A tyrosine on one of the helices of superoxide dismutase sat beneath several side chains of a starting nanobody, amid aromatic and charged neighbors. This site was the target for a series of replacements, each tried on the running best. Every structure and binding outcome here was computed, not measured.

The target: MAEKWETKDKLKPKGLDGISDQQIEYHFETHYKGYVNKLNEIWERLPNADRSKANQNYSELRELKLEETFNYDGALLHELYFESLANVKAQVPEFVKKQIEKDFGSYEKWVEDFKATGIAFRGWSLLVFDLNTGKLRNIGADAHNMNGIWNAIVILALDVYEHAYYTDYGAKRAPYLDAFMRNVKWDVVEKRLRQAIKAYEAFKS

The starting nanobody: QVQLQESGGGLVQPGGSLRLSCAASGTIRPLLIMGWYRQAPGKERELVASINSYGSTFYAESVEGRFTISRDNVKNTLYLQMNSLKPEDTAMYYCRDEDYESWGQGTQVTVSS

The two are predicted to dock like this:
Amino acid sequence: MAEKWETKDKLKPKGLDGISDQQIEYHFETHYKGYVNKLNEIWERLPNADRSKANQNYSELRELKLEETFNYDGALLHELYFESLANVKAQVPEFVKKQIEKDFGSYEKWVEDFKATGIAFRGWSLLVFDLNTGKLRNIGADAHNMNGIWNAIVILALDVYEHAYYTDYGAKRAPYLDAFMRNVKWDVVEKRLRQAIKAYEAFKS
Amino acid sequence: QVQLQESGGGLVQPGGSLRLSCAASGTIRPLLIMGWYRQAPGKERELVASINSYGSTFYAESVEGRFTISRDNVKNTLYLQMNSLKPEDTAMYYCRDEDYESWGQGTQVTVSS
């Protein structure tokens, strides 16, 4: 039986500040569900791909494995993105703020770098916890499955693909980044950070 | 490097119909998510409709019920059937690959009596 990723309809946010329900509907129903469905198709096909014909140029195995990570990370990053969004006007918890201050110098320096990374990259700006060093980092990704740091846990994902904001903002990315920041569910971020630190303690021992 | 070529635009009277096509080349696999955009004179480019390779669709409110997006995954071709056309549908129509964020050259649609 092939492994199957289930779409998580409960993650679809509503009533965001500066990100319309129409934009979310488009993003969730067309893009996110597309990644999940494609991933499941790939997982049905992978067991039967002909390993004897593997090669670096053009082979079914290569294509399936490349598309596996694109659609896996497309599905996963969108779930992390949507789960962290609500119009709840959350305050940044002290636990999160202290870790950001430790690793970036100040919350304001972190926000500046996070948003600048979102301008500089085509796909994502990611706040990650690096299990290799026990530190938070901002990383940029040009695609769902590019530019990641191995053994890092994503705790906040900012989707900067144009599909994330185009129906609201056209090509104007900067105001979308500001809207994203206003909608962050900081309790979700705190939970992820606490889990990441727990994993780090186990990882380093 | 995906290459997109639109066709099927033209001059049509109000209430008429047109079918736009977009051929994709430079890839050996079907594109996952494709869309039609339009830009009217003096306006910003806007999303008209989108479709993924599994048939999930999105339509702008201004065209819902009148336009139908579809695709042929074997030919790697995107279509837009435009019915009950109105003067406000006059625009340059662009095909887009949403994964690589690349654009076609556009095809003009003009609705006038």

Numbering is sequential along each chain, with no antibody scheme. The tyrosine in question is the target's Y26.

The first variant changed S to G at position 56 and D to T at position 99. The binder's S56, in CDR2, had hydrogen-bonded to the backbone of target E29, while D99, in CDR3, rested against target F70. Placed in the starting design, the pair shifted predicted binding unfavorably. No reliable pose emerged. Glycine has no hydroxyl to offer, which may have mattered, but the two effects could not be separated.

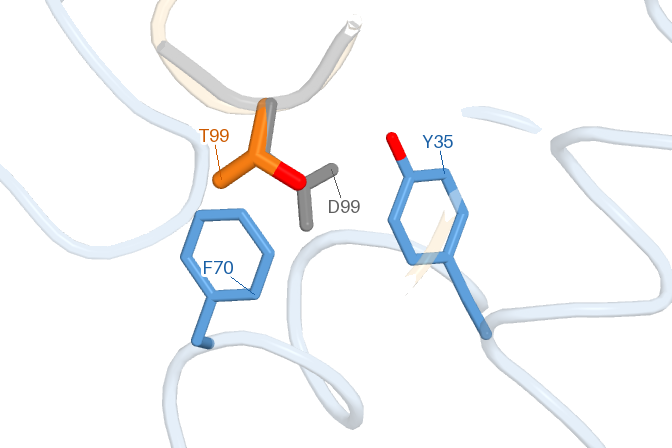
D to T at position 99 near target Y35 and F70, with the old side chain gray, the new one orange and target residues blue. The close-ups each come from a single predicted structure, whose polar contacts are dashed; some don't hold up in repeat predictions, and the text doesn't count them.

Next came L to I at position 31 and I to V at position 33, both in CDR1. L31 had no consistent partner, and I33 lay against target T30 and H31. For modelled binding, the pair was beneficial, and it became the running best. The binder's I31 still made no lasting contact, V33 kept both partners, and its framework R45 gained a backbone hydrogen bond to target Y166. A smaller side chain may have let the nanobody settle differently, though neither replacement was tested alone.

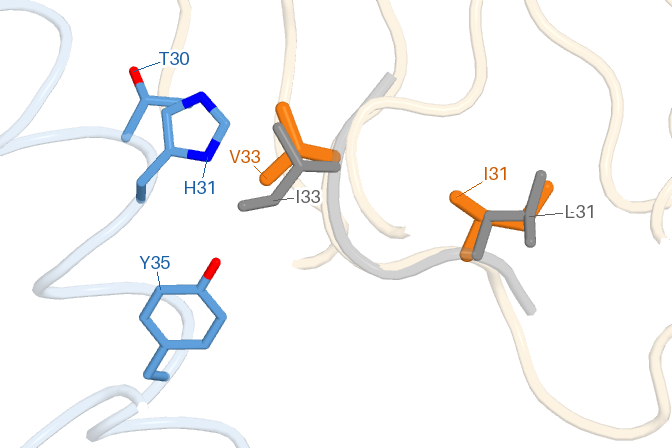
I to V at position 33 and L to I at position 31, with target T30, H31 and Y35.

Another variant combined Y to L at position 54 with R to Y at position 96. In CDR2, Y54 had lain across target N37 and K38, hydrogen-bonding to their backbone and to E41. In CDR3, R96 had formed a salt bridge with target E162. In this model, the pair appeared to leave the binder much worse at binding. Its placement became uncertain, plausibly because an aromatic ring and a complementary charge vanished together.

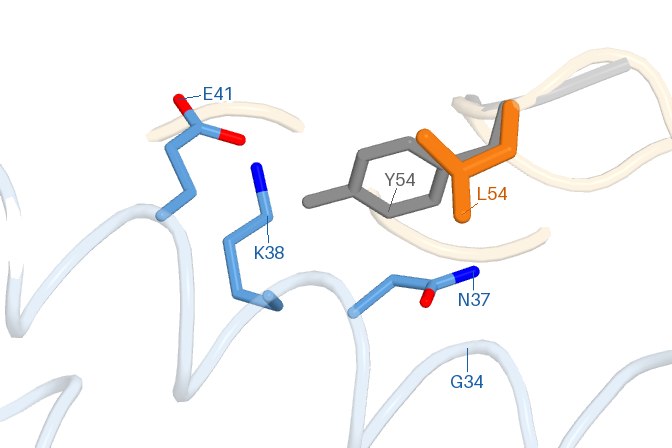
Y to L at position 54, overlaid on the earlier design's pose, with target G34, N37, K38 and E41.

S to G at position 56 was then paired with F to L at position 58. The serine had bonded to the backbone of target E29, and F58, also in CDR2, had covered target Q22, Y26 and T167. My read of the prediction was a probable large loss in affinity. The complex could not be modelled with confidence. Leucine is hydrophobic but lacks a flat face, which may suit that patch poorly, and the missing serine could also have contributed.

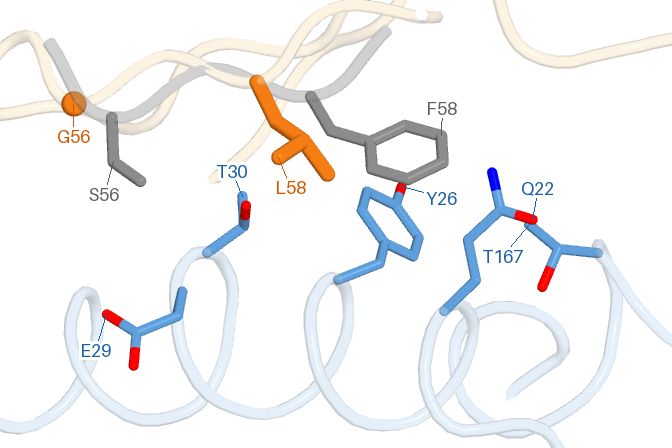
F to L at position 58 and S to G at position 56, with target Q22, Y26, E29, T30 and T167.

The following variant changed F to H at position 58 and D to M at position 99. F58 had the same partners, while D99 only grazed target F70 and Y161. The pair probably impaired modelled binding severely. No dependable arrangement was found. Histidine's ring is smaller and more polar than phenylalanine's, a possible drawback, although the methionine may have shared the blame.

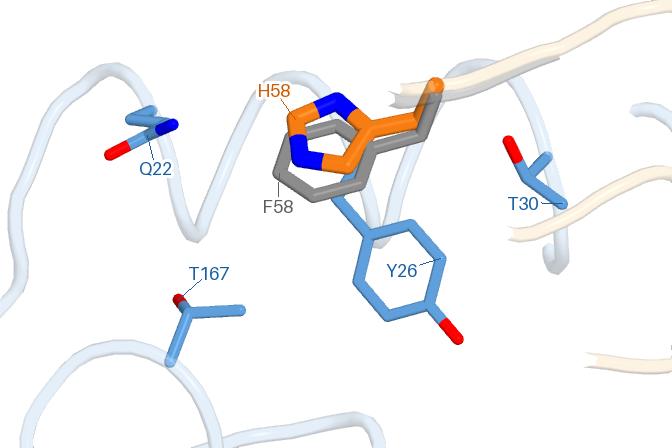
F to H at position 58, overlaid on the earlier design's pose, with target Q22, Y26, T30 and T167.

In CDR3, E to T at position 98 came with Y to K at position 100. E98 had leaned on target H31, and Y100 had brushed target E67 and R122. Placed in the running best, they shifted predicted binding sharply for the worse. The pose was left unresolved. Such modest contacts hardly explained the loss, so these residues may also have supported the loop's shape.

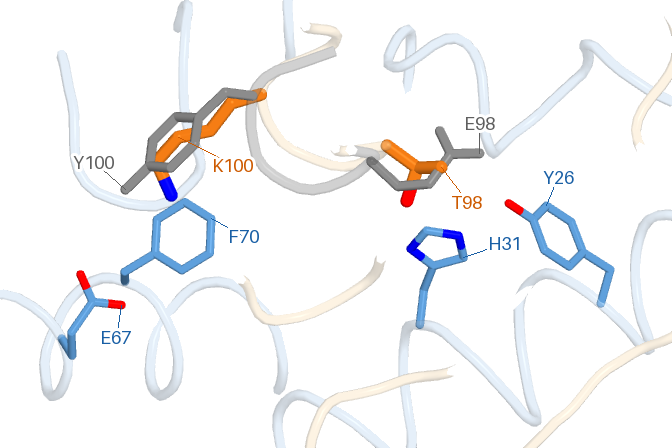
E to T at position 98 and Y to K at position 100, with target Y26, H31, E67 and F70.

F to M at position 58 was tried alone, replacing the ring that sat on target Q22, Y26 and T167. For computed binding, it was very harmful. The model gave no trustworthy pose. Here the loss belonged to a single position. Together with the leucine and histidine variants, it suggested that this patch favors a broad, rigid, nonpolar ring.

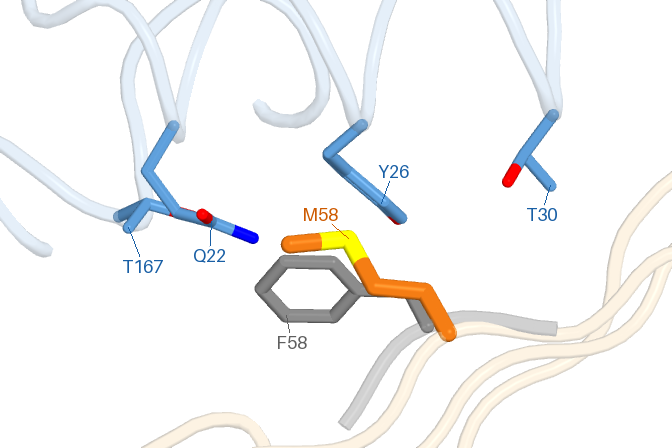
F to M at position 58, with target Q22, Y26, T30 and T167.

Then came Y to F at position 54 and E to Y at position 101. Y54 had engaged target N37, K38 and E41. E101, in CDR3, had touched target Y161 and bonded to the backbone of E162, bringing like charges close. In the model, the binder appeared no better or worse at binding, and the running best stayed unchanged. F54 kept its contact with N37 and K38 but lost the hydrogen bonds. Y101 still touched Y161 and E162, and now bonded to target H163. Elsewhere, contacts came and went, with binder E44 losing its salt bridge to target K172. Relief of the charge repulsion may have offset the losses.

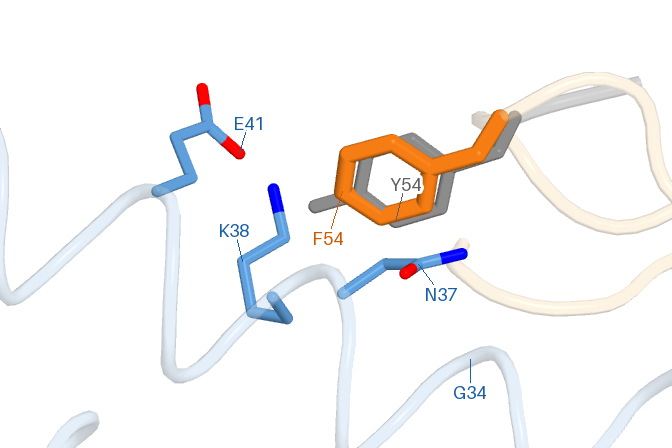
Y to F at position 54, with target G34, N37, K38 and E41.

I to K at position 28 replaced a CDR1 residue nestled against target Y58 and E63. I read the prediction as a probable gain in affinity, and this became the running best. K28 merely skimmed Y58, while binder D99 gained a hydrogen bond to target Y35. A positive charge may suit the neighborhood of acidic E63, but the lysine formed no salt bridge, so its contacts did not account for the gain.

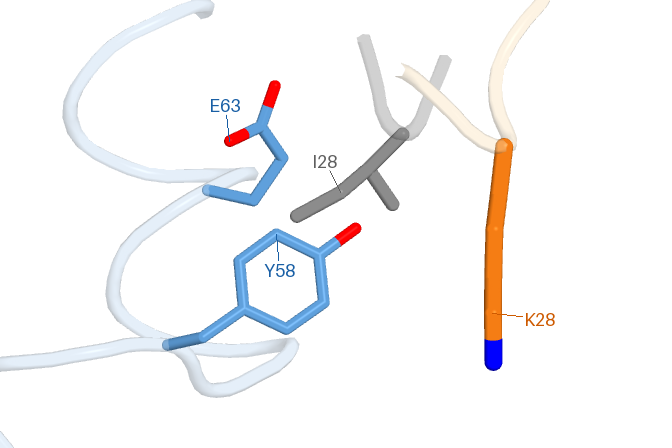
I to K at position 28, with target Y58 and E63.

The next variant carried R to Y at position 29 and S to H at position 50. R29, in CDR1, had lain along target E63 and E67, forming a salt bridge with the latter. S50, in CDR2, had sat against target Y26. Together they probably did great damage to predicted binding. The nanobody had no well-defined placement. Lost charge pairing, crowding beside Y26, or both could have been responsible.

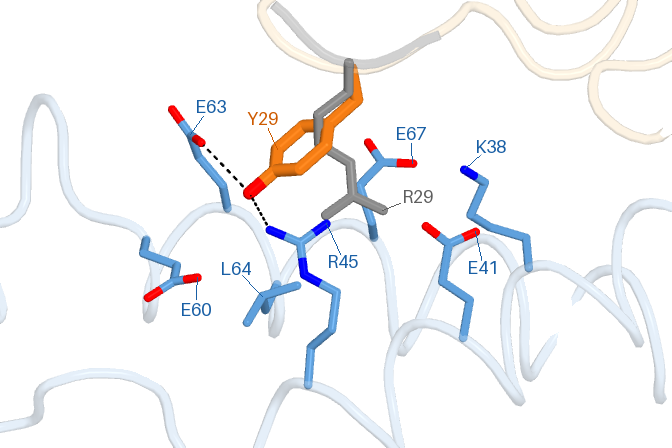
R to Y at position 29, with target K38, E41, R45, E60, E63, L64 and E67.

S to R at position 50 then changed only the serine beside target Y26. In the running best, it shifted modelled binding strongly in the unfavorable direction. No convincing complex resulted. As with histidine, a likely explanation was too much bulk for a space that fitted serine.

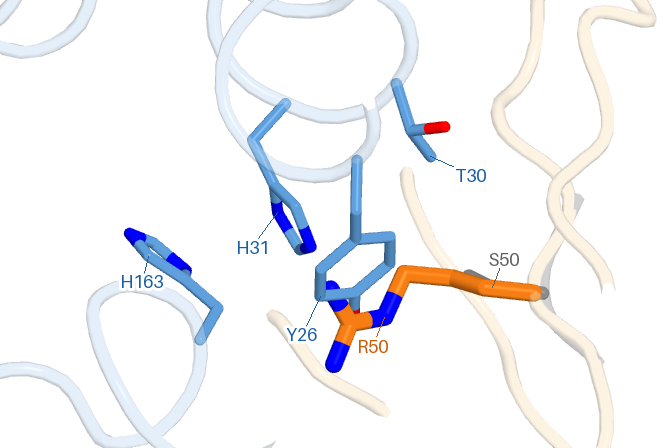
S to R at position 50, overlaid on the earlier design's pose, with target Y26, T30, H31 and H163.

S to L at position 53 was combined with E to Q at position 101. S53, in CDR2, had only just reached target K38, and E101 still bonded to the backbone of like-charged target E162. For predicted binding, the pair was beneficial, and it was carried forward. L53 remained peripheral. Q101 bonded to the backbones of target R122 and E162 and rested on Y161. Binder S50 and S56 gained hydrogen bonds to target Y26 and T30, respectively, though binder E98 lost one to Y26. Glutamine offers hydrogen bonding without repulsion, an appealing explanation, but the leucine's share was unknown.

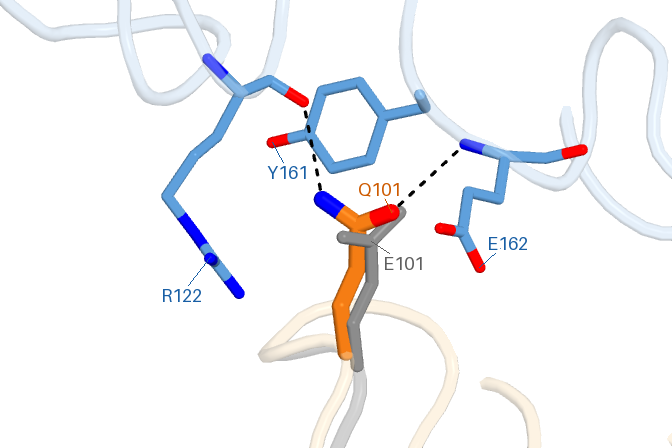
E to Q at position 101, with target R122, Y161 and E162.

Another variant made S to N at position 50 and Y to F at position 54. S50 had hydrogen-bonded to target Y26, and Y54 had spanned target G34, N37 and K38, bonding to K38's backbone and to E41. In this model, the binder appeared far worse at binding. N50 kept the bond to Y26, but F54 lost its hydrogen bonds, as did binder S56. Since F54 had been tolerated in a different pairing, the larger asparagine may have nudged CDR2 out of place, though the missing hydroxyl could have mattered too.

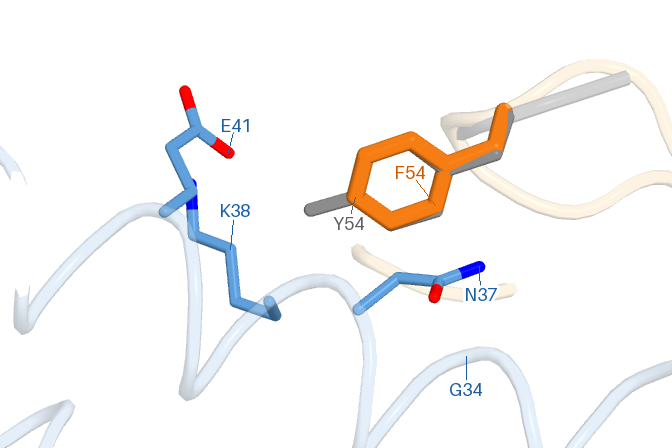
Y to F at position 54, with target G34, N37, K38 and E41.

L to R at position 53 came with S to G at position 56. The leucine had grazed target K38, and the serine had bonded to target T30 and the backbone of E29. I took the prediction to mean a probable steep loss in affinity. R53 formed a salt bridge with target E41 but also approached positively charged K38. G56 held no stable contact, and binder R45 and S50 lost their bonds to target Y166 and Y26. The new salt bridge apparently could not pay for the repulsion and lost bonds.

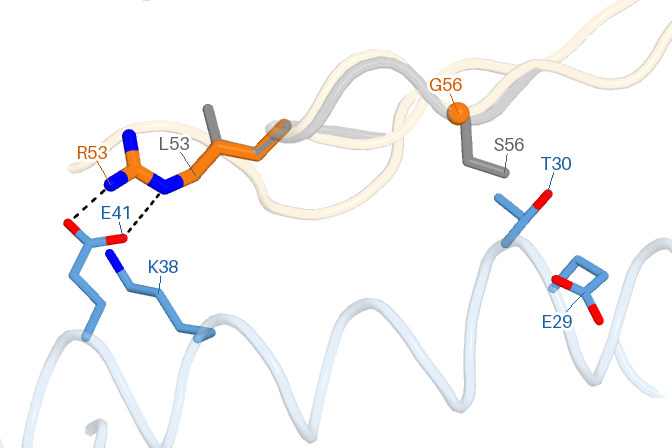
L to R at position 53 and S to G at position 56, with target E29, T30, K38 and E41.

N to Y at position 52 was paired with S to D at position 56. N52, in CDR2, had touched target T30 and bonded to its backbone, beside the bonds from S56 to target E29 and T30. The pair probably weakened computed binding greatly. The pose became unreliable. Tyrosine may have crowded the helix, while aspartate would bring a negative charge near E29 and cannot donate a hydrogen bond as serine does.

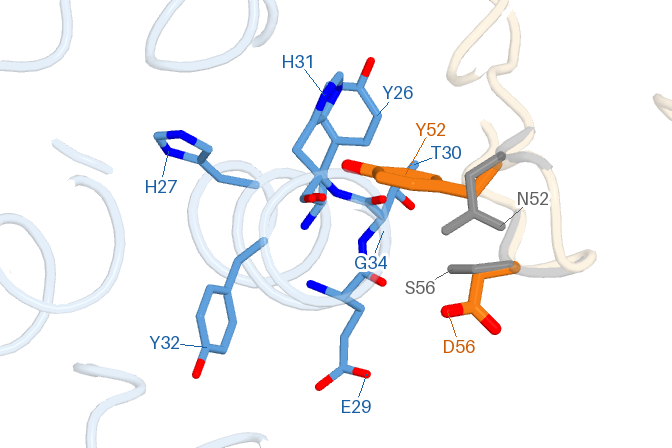
N to Y at position 52 and S to D at position 56, overlaid on the earlier design's pose, with target Y26, H27, E29, T30, H31, Y32 and G34.

The best design overall carried K28, I31, V33, L53 and Q101. It had a confidently modelled interface and was predicted to bind far better than the start.

Its sequence: QVQLQESGGGLVQPGGSLRLSCAASGTKRPILVMGWYRQAPGKERELVASINLYGSTFYAESVEGRFTISRDNVKNTLYLQMNSLKPEDTAMYYCRDEDYQSWGQGTQVTVSS

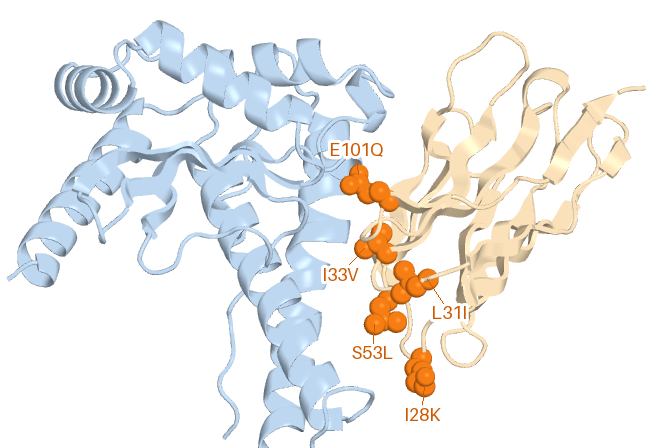
The whole final complex, with the target pale blue, the binder pale orange and side chains that differ from the start as orange spheres.

Against this target, the predictions favor a closely fitted CDR2. The firmest evidence is for phenylalanine at binder position 58, over target Q22, Y26 and T167, and a small serine at 50, beside Y26. Paired replacements give softer support to asparagine at 52 and serine at 56, bonding to the target's E29 and T30 stretch, and an aromatic ring at 54, across N37 and K38.

Around that core, the predictions favor a compact hydrophobic residue at binder position 33, lysine at 28, and arginines at 29 and 96 to meet target E63, E67 and E162. Neutral glutamine at 101 appears to suit the surroundings of E162. They argue for avoiding extra bulk at 50 and flexible substitutes at 58 and, more tentatively, glycine at 56 and like charges beside target E29, K38 or E162.